Scientist: The target is an HTH deoR-type domain-containing protein from Chloroflexota: MNYRQKLILEKLAARDYMTIEALAQEFGVSKMTIHRDLAALQQAGFVLKQYGKVTAMPKRNSSWADQCQMCGQKIKEQNAFTLVSAEGNLYRLCCPHCGLMAYRQHGDSWQTLATDFLHGHVITAFQAHYLIDLELTICCSPTVLAFDSRAEALKFQKGFGGRVVDFYQAVEFINQNPIRSQIHGGSQ

The starting design is a 66-residue minibinder: NPSPEEVREAIREQKARIRKLRRLFREIIRELIRNGSASREEIREVRKGFRRAIEKFEEDLEELEQ

Co-folded model of the target and the binder:
């Protein structure tokens, strides 16, 4: 992490959010440079981007669950899905399948975080692109994959079929397609 | 138009994406084999899907290198 990135985190700790434009002006650098800084900070799990705004990631503590709080599978951070309550408590899920099911139970008042499947960085779930109805089973079925980039999601679609959809459409897909089987389960 | 430096950075980033993708796919295949949840035919089809996806990332790299 470079010095400018540390200063960005300090500014976000003192504020609810900042815009990329405000950061570029404050540091006297291009918006492209700020985008690179934020990409690095987001990949490291320090910041979140939502609707053109940047906020600090909720601070991780020792009580973060290692197992999916819906299905019990071990959480691989590459695929993790997290809901954050108003009190700052985390509800951790192993994948977007379980994550979207949990979202239904807690409603839209909680901050909801997905993980970019390719890069492993945290993204706001509402702004992610979801690949659904695909020919790949890696965690819970039906498989749902989240991406920060629509273009990268479309490349995965070329490999495995399915549809690239927004957050709400992914929720509807899960509502219509209950769990069929799990990669580790083997049950009928 | 991107600068030569921006193009070189984009090439490095795309190469990193492809390496990460290959590593991820190997891990997924290993897990499918280990837990016995997929037949040989199903694993073969998954490998084909990975190859097709990787090809699209490689096409982008080739365009950047031109």
């Amino acid at each position: 992490m470079n010095y400018r990135q540390k200063l960005i985190l300090e500014k976000l700790a003192a504020r609810d959010y900042m815009t990329i434009e405000a950061l570029a002006q404050e540091f006297g650098v291009s918006k492209m440079t700020i985008h690179r800084d934020l990409a690095a900070l987001q990949q490291a799990g320090f910041v979140l981007k939502q609707y053109g705004k940047v906020t600090a990631m909720p601070k991780r503590n020792s009580s973060w669950a290692d197992q999916c709080q819906m299905c019990g599978q071990k959480i691989k951070e590459q695929n993790a899905f997290t809901l954050v309550s108003a009190e700052g408590n985390l509800y951790r899920l192993c994948c977007p399948h379980c994550g979207l099911m949990a979202y239904r139970q807690h409603g839209d008042s909680w901050q909801t975080l997905a993980t970019d499947f390719l890069h492993g960085h945290v993204i706001t779930a509402f702004q992610a692109h979801y690949l659904i109805d695909l020919e790949l089973t890696i965690c819970c079925s039906p498989t749902v994959l989240a991406f920060d980039s629509r273009a990268e999601a479309l490349k995965f679609q070329k490999g495995f079929g399915g549809r690239v959809v927004d957050f709400y459409q992914a929720v509807e897909f899960i509502n219509q397609n209950p769990i069929r089987s799990q990669i580790h389960g083997g049950s009928q | 138009n991107p600068s030569p430096e921006e193009v070189r950075e984009a090439i490095r980033e795309q190469k990193a994406r492809i390496r990460k993708l290959r590593r991820l796919f190997r891990e997924i295949i290993r897990e499918l084999i280990r837990n016995g949840s997929a037949s040989r035919e199903e694993i073969r089809e998954v490998r084909k899907g990975f190859r097709r996806a990787i090809e699209k990332f490689e096409e982008d790299l080739e365009e950047l290198e031109q």

How does it sit on the target?

Colleague: It has two helices, but the predictions cannot place it reliably. All structures and binding changes here are computed, not measured. Each candidate is compared with its parent, the best design so far.

Scientist: Binder Glu9, in the first helix, has no reliable contacts. What is the expected outcome of Glu9Ala?

Colleague: Probably unchanged binding. The placement stays uncertain, and the edit is dropped.

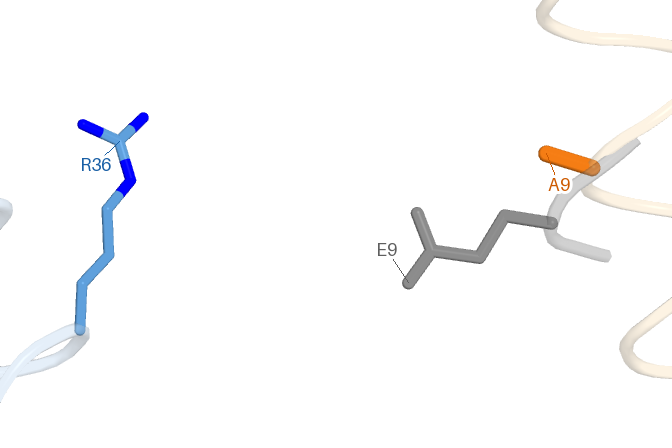
Glu9Ala with target Arg36, showing the old side chain in gray, the new in orange and the target in blue. Only one of the repeated predictions is pictured each time, with dashes for its possible hydrogen bonds; the text goes by what most predictions agree on, which may be fewer bonds.

Scientist: Binder Lys56, in the second helix, also has no known partner. Can Lys56Ala out-bind the parent?

Colleague: Yes, by a large predicted margin, and it becomes the parent. The binder now settles into place, with Ala56 against target Lys155. Removing a positive charge probably relieves repulsion there.

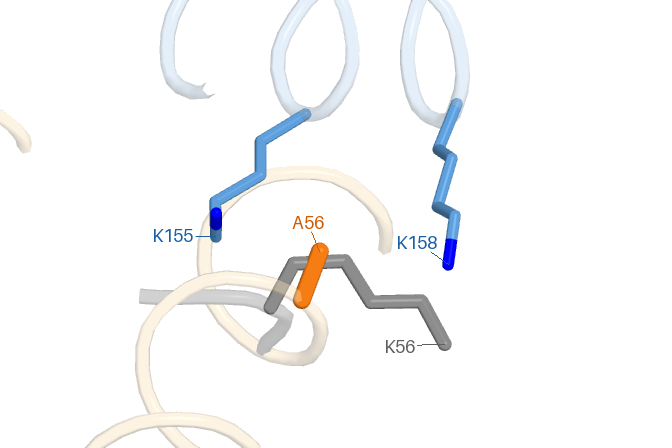
Lys56Ala with target Lys155 and Lys158.

Scientist: Binder Phe57 rests against target Leu118, Glu152 and Lys155. Is Phe57Leu predicted to bind more strongly?

Colleague: No, it appears to bind far more weakly. The binder loses its defined position, suggesting that the smaller leucine cannot fill the ring's place.

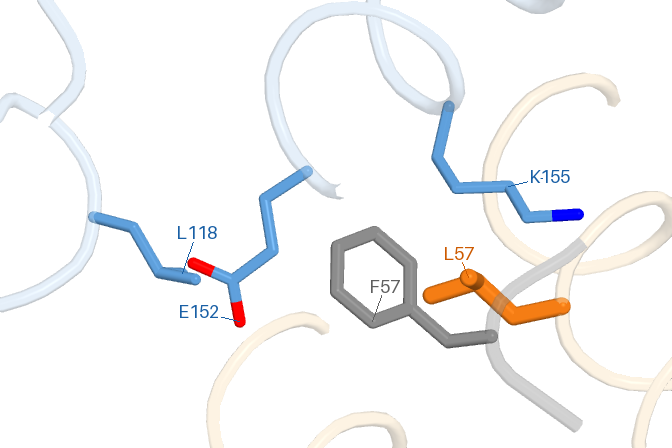
Phe57Leu with target Leu118, Glu152 and Lys155.

Scientist: Binder Lys20, in the first helix, hydrogen-bonds to target His119. True or false: Lys20Gln would cost some binding.

Colleague: True, predicted binding falls, so lysine stays. Glutamine instead touches target Leu118 and hydrogen-bonds to its backbone, apparently a poor exchange for the bond to His119.

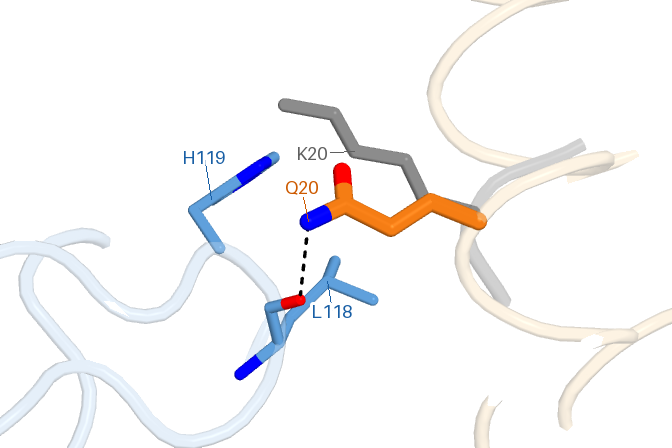
Lys20Gln with target Leu118 and His119.

Scientist: Lys20Tyr changes that same partner of His119, and Val46Trp changes a second-helix residue lying against target Leu136. How does the pair compare with the parent?

Colleague: It probably underperforms by a wide margin, with no dependable placement. Either bulky ring might crowd the interface, but their effects cannot be separated.

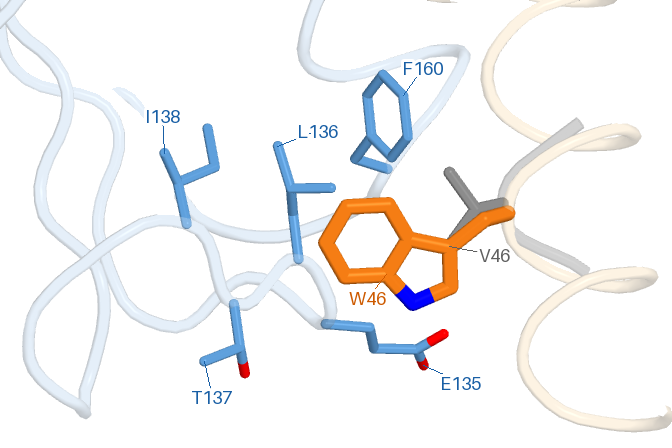
Val46Trp with target Glu135, Leu136, Thr137, Ile138 and Phe160.

Scientist: Binder Gly49, in the second helix, just grazes target Gly159 and Phe160. What should we expect from Gly49Asn?

Colleague: Probably much diminished binding. The candidate no longer docks consistently. The helices may approach too closely here to admit asparagine's side chain.

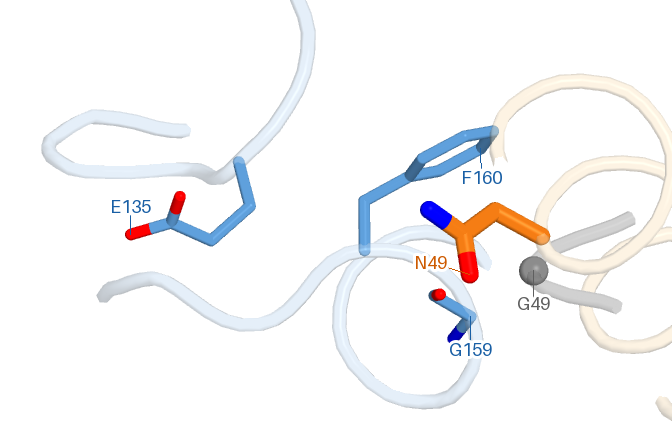
Gly49Asn with target Glu135, Gly159 and Phe160.

Scientist: Binder Leu24, in the first helix, touches target Phe117 and Leu118, while Phe57 meets target Leu118, Glu152 and Lys155. Can Leu24Ile with Phe57Tyr out-bind the parent?

Colleague: No, it is predicted to fall far short. Both positions keep their partners and Ile24 adds target Gln78, although binder Asp60 loses contact with target Lys155. Those shifts hardly explain so large a drop. Isoleucine's branching near the backbone or tyrosine's added hydroxyl might fit poorly, but neither edit is isolated.

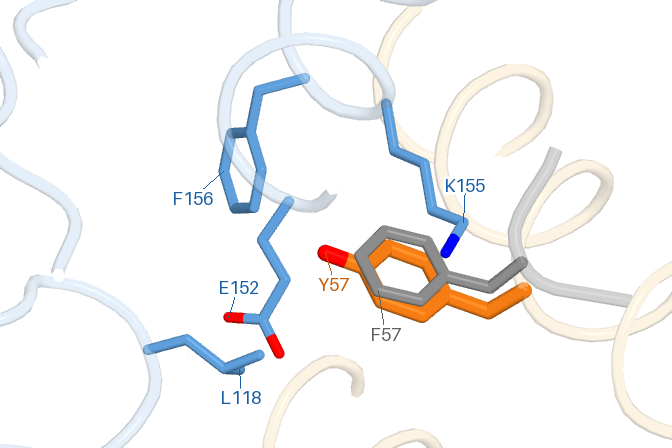
Phe57Tyr with target Leu118, Glu152, Lys155 and Phe156.

Scientist: Binder Glu27, in the first helix, makes no lasting target contact. Is Glu27Arg predicted to bind more strongly?

Colleague: Yes, it appears to bind far more strongly, and the edit joins Lys56Ala in the parent. Arg27 hydrogen-bonds to target Gln78. The gain could come from that bond or from removing glutamate's negative charge.

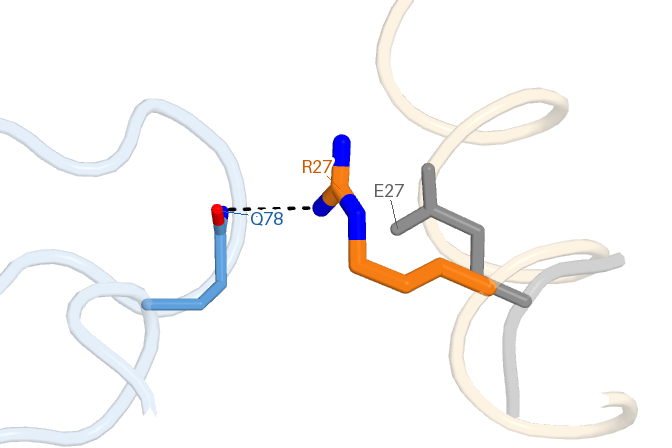
Glu27Arg with target Gln78.

Scientist: Binder Ala56 sits against target Lys155. True or false: Ala56Arg would cost some binding.

Colleague: True, and the predicted loss is large. The placement becomes uncertain, as it is with lysine here. A long, positive side chain seems unwelcome near target Lys155 and Lys158.

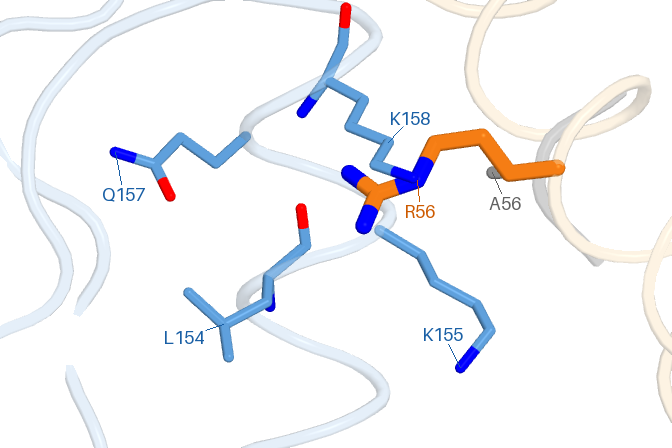
Ala56Arg laid onto the parent's pose, with target Leu154, Lys155, Gln157 and Lys158.

Scientist: Binder Glu31, in the first helix, forms a salt bridge with target Lys76, and Phe50, in the second, lies against target Phe156 and Phe160. How does Glu31Lys with Phe50Gly compare?

Colleague: It probably underperforms the parent badly. Lys31 has no stable partner, and Gly50 only brushes Phe160. Elsewhere, binder Phe25 picks up Phe160, while binder Leu24 loses target Gln78. Reversing the bridge's charge and removing an aromatic ring could both hurt, in unknown shares.

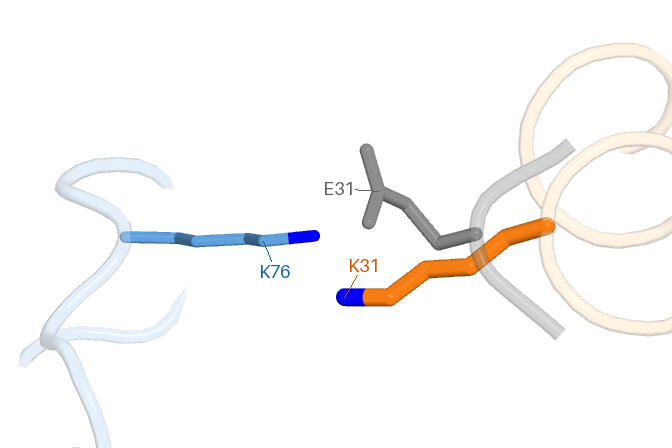
Glu31Lys with target Lys76.

Scientist: In the parent, first-helix Phe25 has no persistent target contact, and second-helix Ala53 touches target Phe156. What is the expected outcome of Phe25Ala with Ala53Val?

Colleague: Probably improved binding, and both edits are carried forward. Ala25 still has no regular partner, whereas Val53 reaches target Lys155, Phe156 and Phe160. Valine plausibly fills this hydrophobic patch better, though removing Phe25 may contribute too.

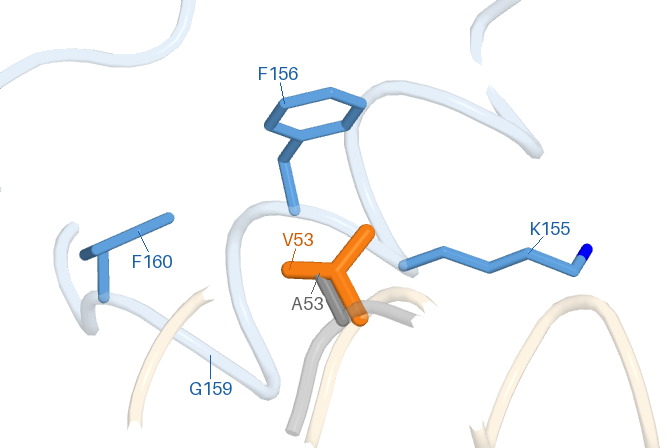
Ala53Val with target Lys155, Phe156, Gly159 and Phe160.

Scientist: Binder Lys20 now touches target Leu118 and hydrogen-bonds to His119, while binder Phe57 meets target Leu118, Glu152, Lys155 and Phe156. Can Lys20His with Phe57Leu out-bind the parent?

Colleague: No, its predicted binding falls far short. His20 touches His119 but bonds to the Leu118 backbone, and Leu57 keeps only Lys155. Binder Leu21 also loses Phe156, and binder Leu24 loses Leu118. Phe57Leu is damaging alone in an earlier parent, so it may explain much of this.

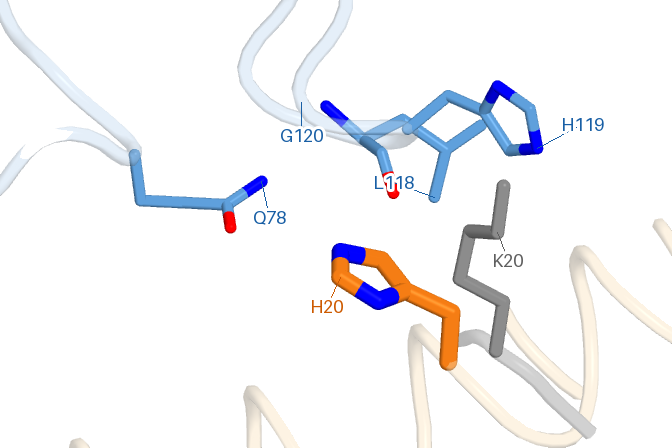
Lys20His with target Gln78, Leu118, His119 and Gly120.

Scientist: Binder Ala56 still rests on target Lys155. Is Ala56Val predicted to bind more strongly?

Colleague: No, it appears comparable, so alanine stays. Val56 touches target Lys155 and Lys158, but binder Val53 loses Lys155, perhaps cancelling any benefit.

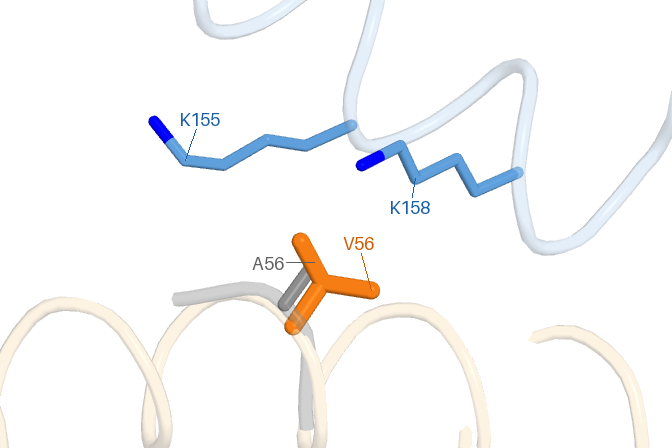
Ala56Val with target Lys155 and Lys158.

Scientist: In this parent, binder Arg27 simply leans on target Gln78. True or false: Arg27Tyr would cost some binding.

Colleague: False; predicted binding is retained, and the parent stands. Tyr27 makes only a glancing contact with target Lys76. That suggests the earlier gain owes more to removing glutamate than to a particular bond with Gln78.

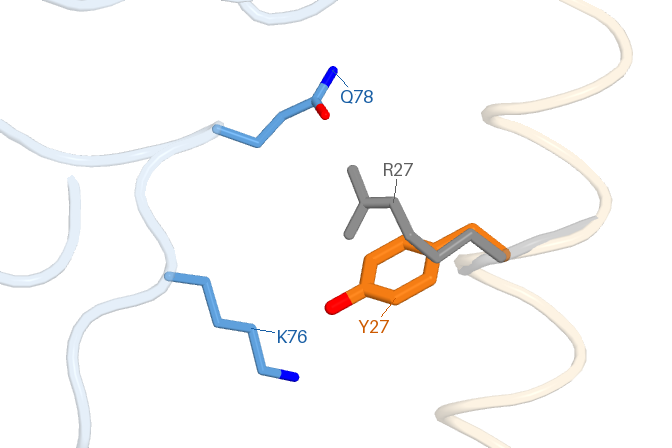
Arg27Tyr with target Lys76 and Gln78.

Scientist: How does Ala56Glu, replacing the binder alanine beside target Lys155, compare with the parent?

Colleague: It probably matches it, and is not kept. Glu56 touches target Lys155 and Lys158, and binder Arg52 also reaches Lys158. With alanine, valine and glutamate all tolerated, avoiding a long, positive side chain seems to be what matters here. A negative charge brings no evident bonus.

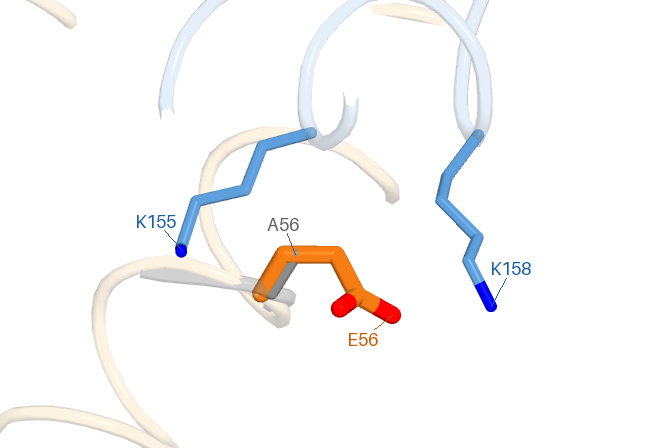
Ala56Glu with target Lys155 and Lys158.

Scientist: Which design comes out best overall?

Colleague: The one carrying Phe25Ala, Glu27Arg, Ala53Val and Lys56Ala. It is predicted to bind far better than the start, with a confidently modelled interface. Its sequence is: NPSPEEVREAIREQKARIRKLRRLARRIIRELIRNGSASREEIREVRKGFRRVIEAFEEDLEELEQ

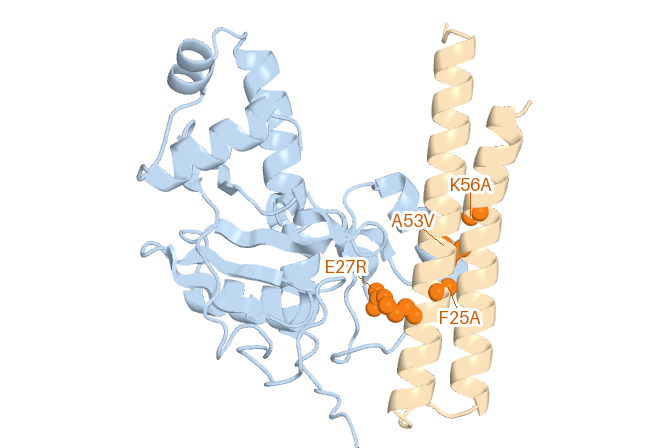
The final complex, with the target in pale blue, the binder in pale orange and side chains that differ from the start as orange spheres.

Scientist: What does this target want from a binder?

Colleague: The predictions favor a closely fitted hydrophobic face spanning both helices. On the first, binder Leu21, Leu24 and Ile28 together cover target Phe117, Leu118, Ile138 and Phe156. On the second, binder Val46 meets target Leu136, while binder Phe50, Val53 and Phe57 line the target helix bearing Phe156 and Phe160. Single edits support phenylalanine at 57 and tiny glycine at 49; the rest of this face is inferred from paired edits or contacts alone.

Around it, the modelled interface pairs opposite charges: binder Arg17 with target Glu152, binder Glu31 with target Lys76, and binder Asp60 with target Lys155. The predictions also favor lysine at binder position 20 to reach target His119, arginine or tyrosine at 27, and alanine, valine or glutamate at 56. They disfavor lysine or arginine at 56, glutamate at 27, asparagine at 49, and trading the ring at 57 for leucine.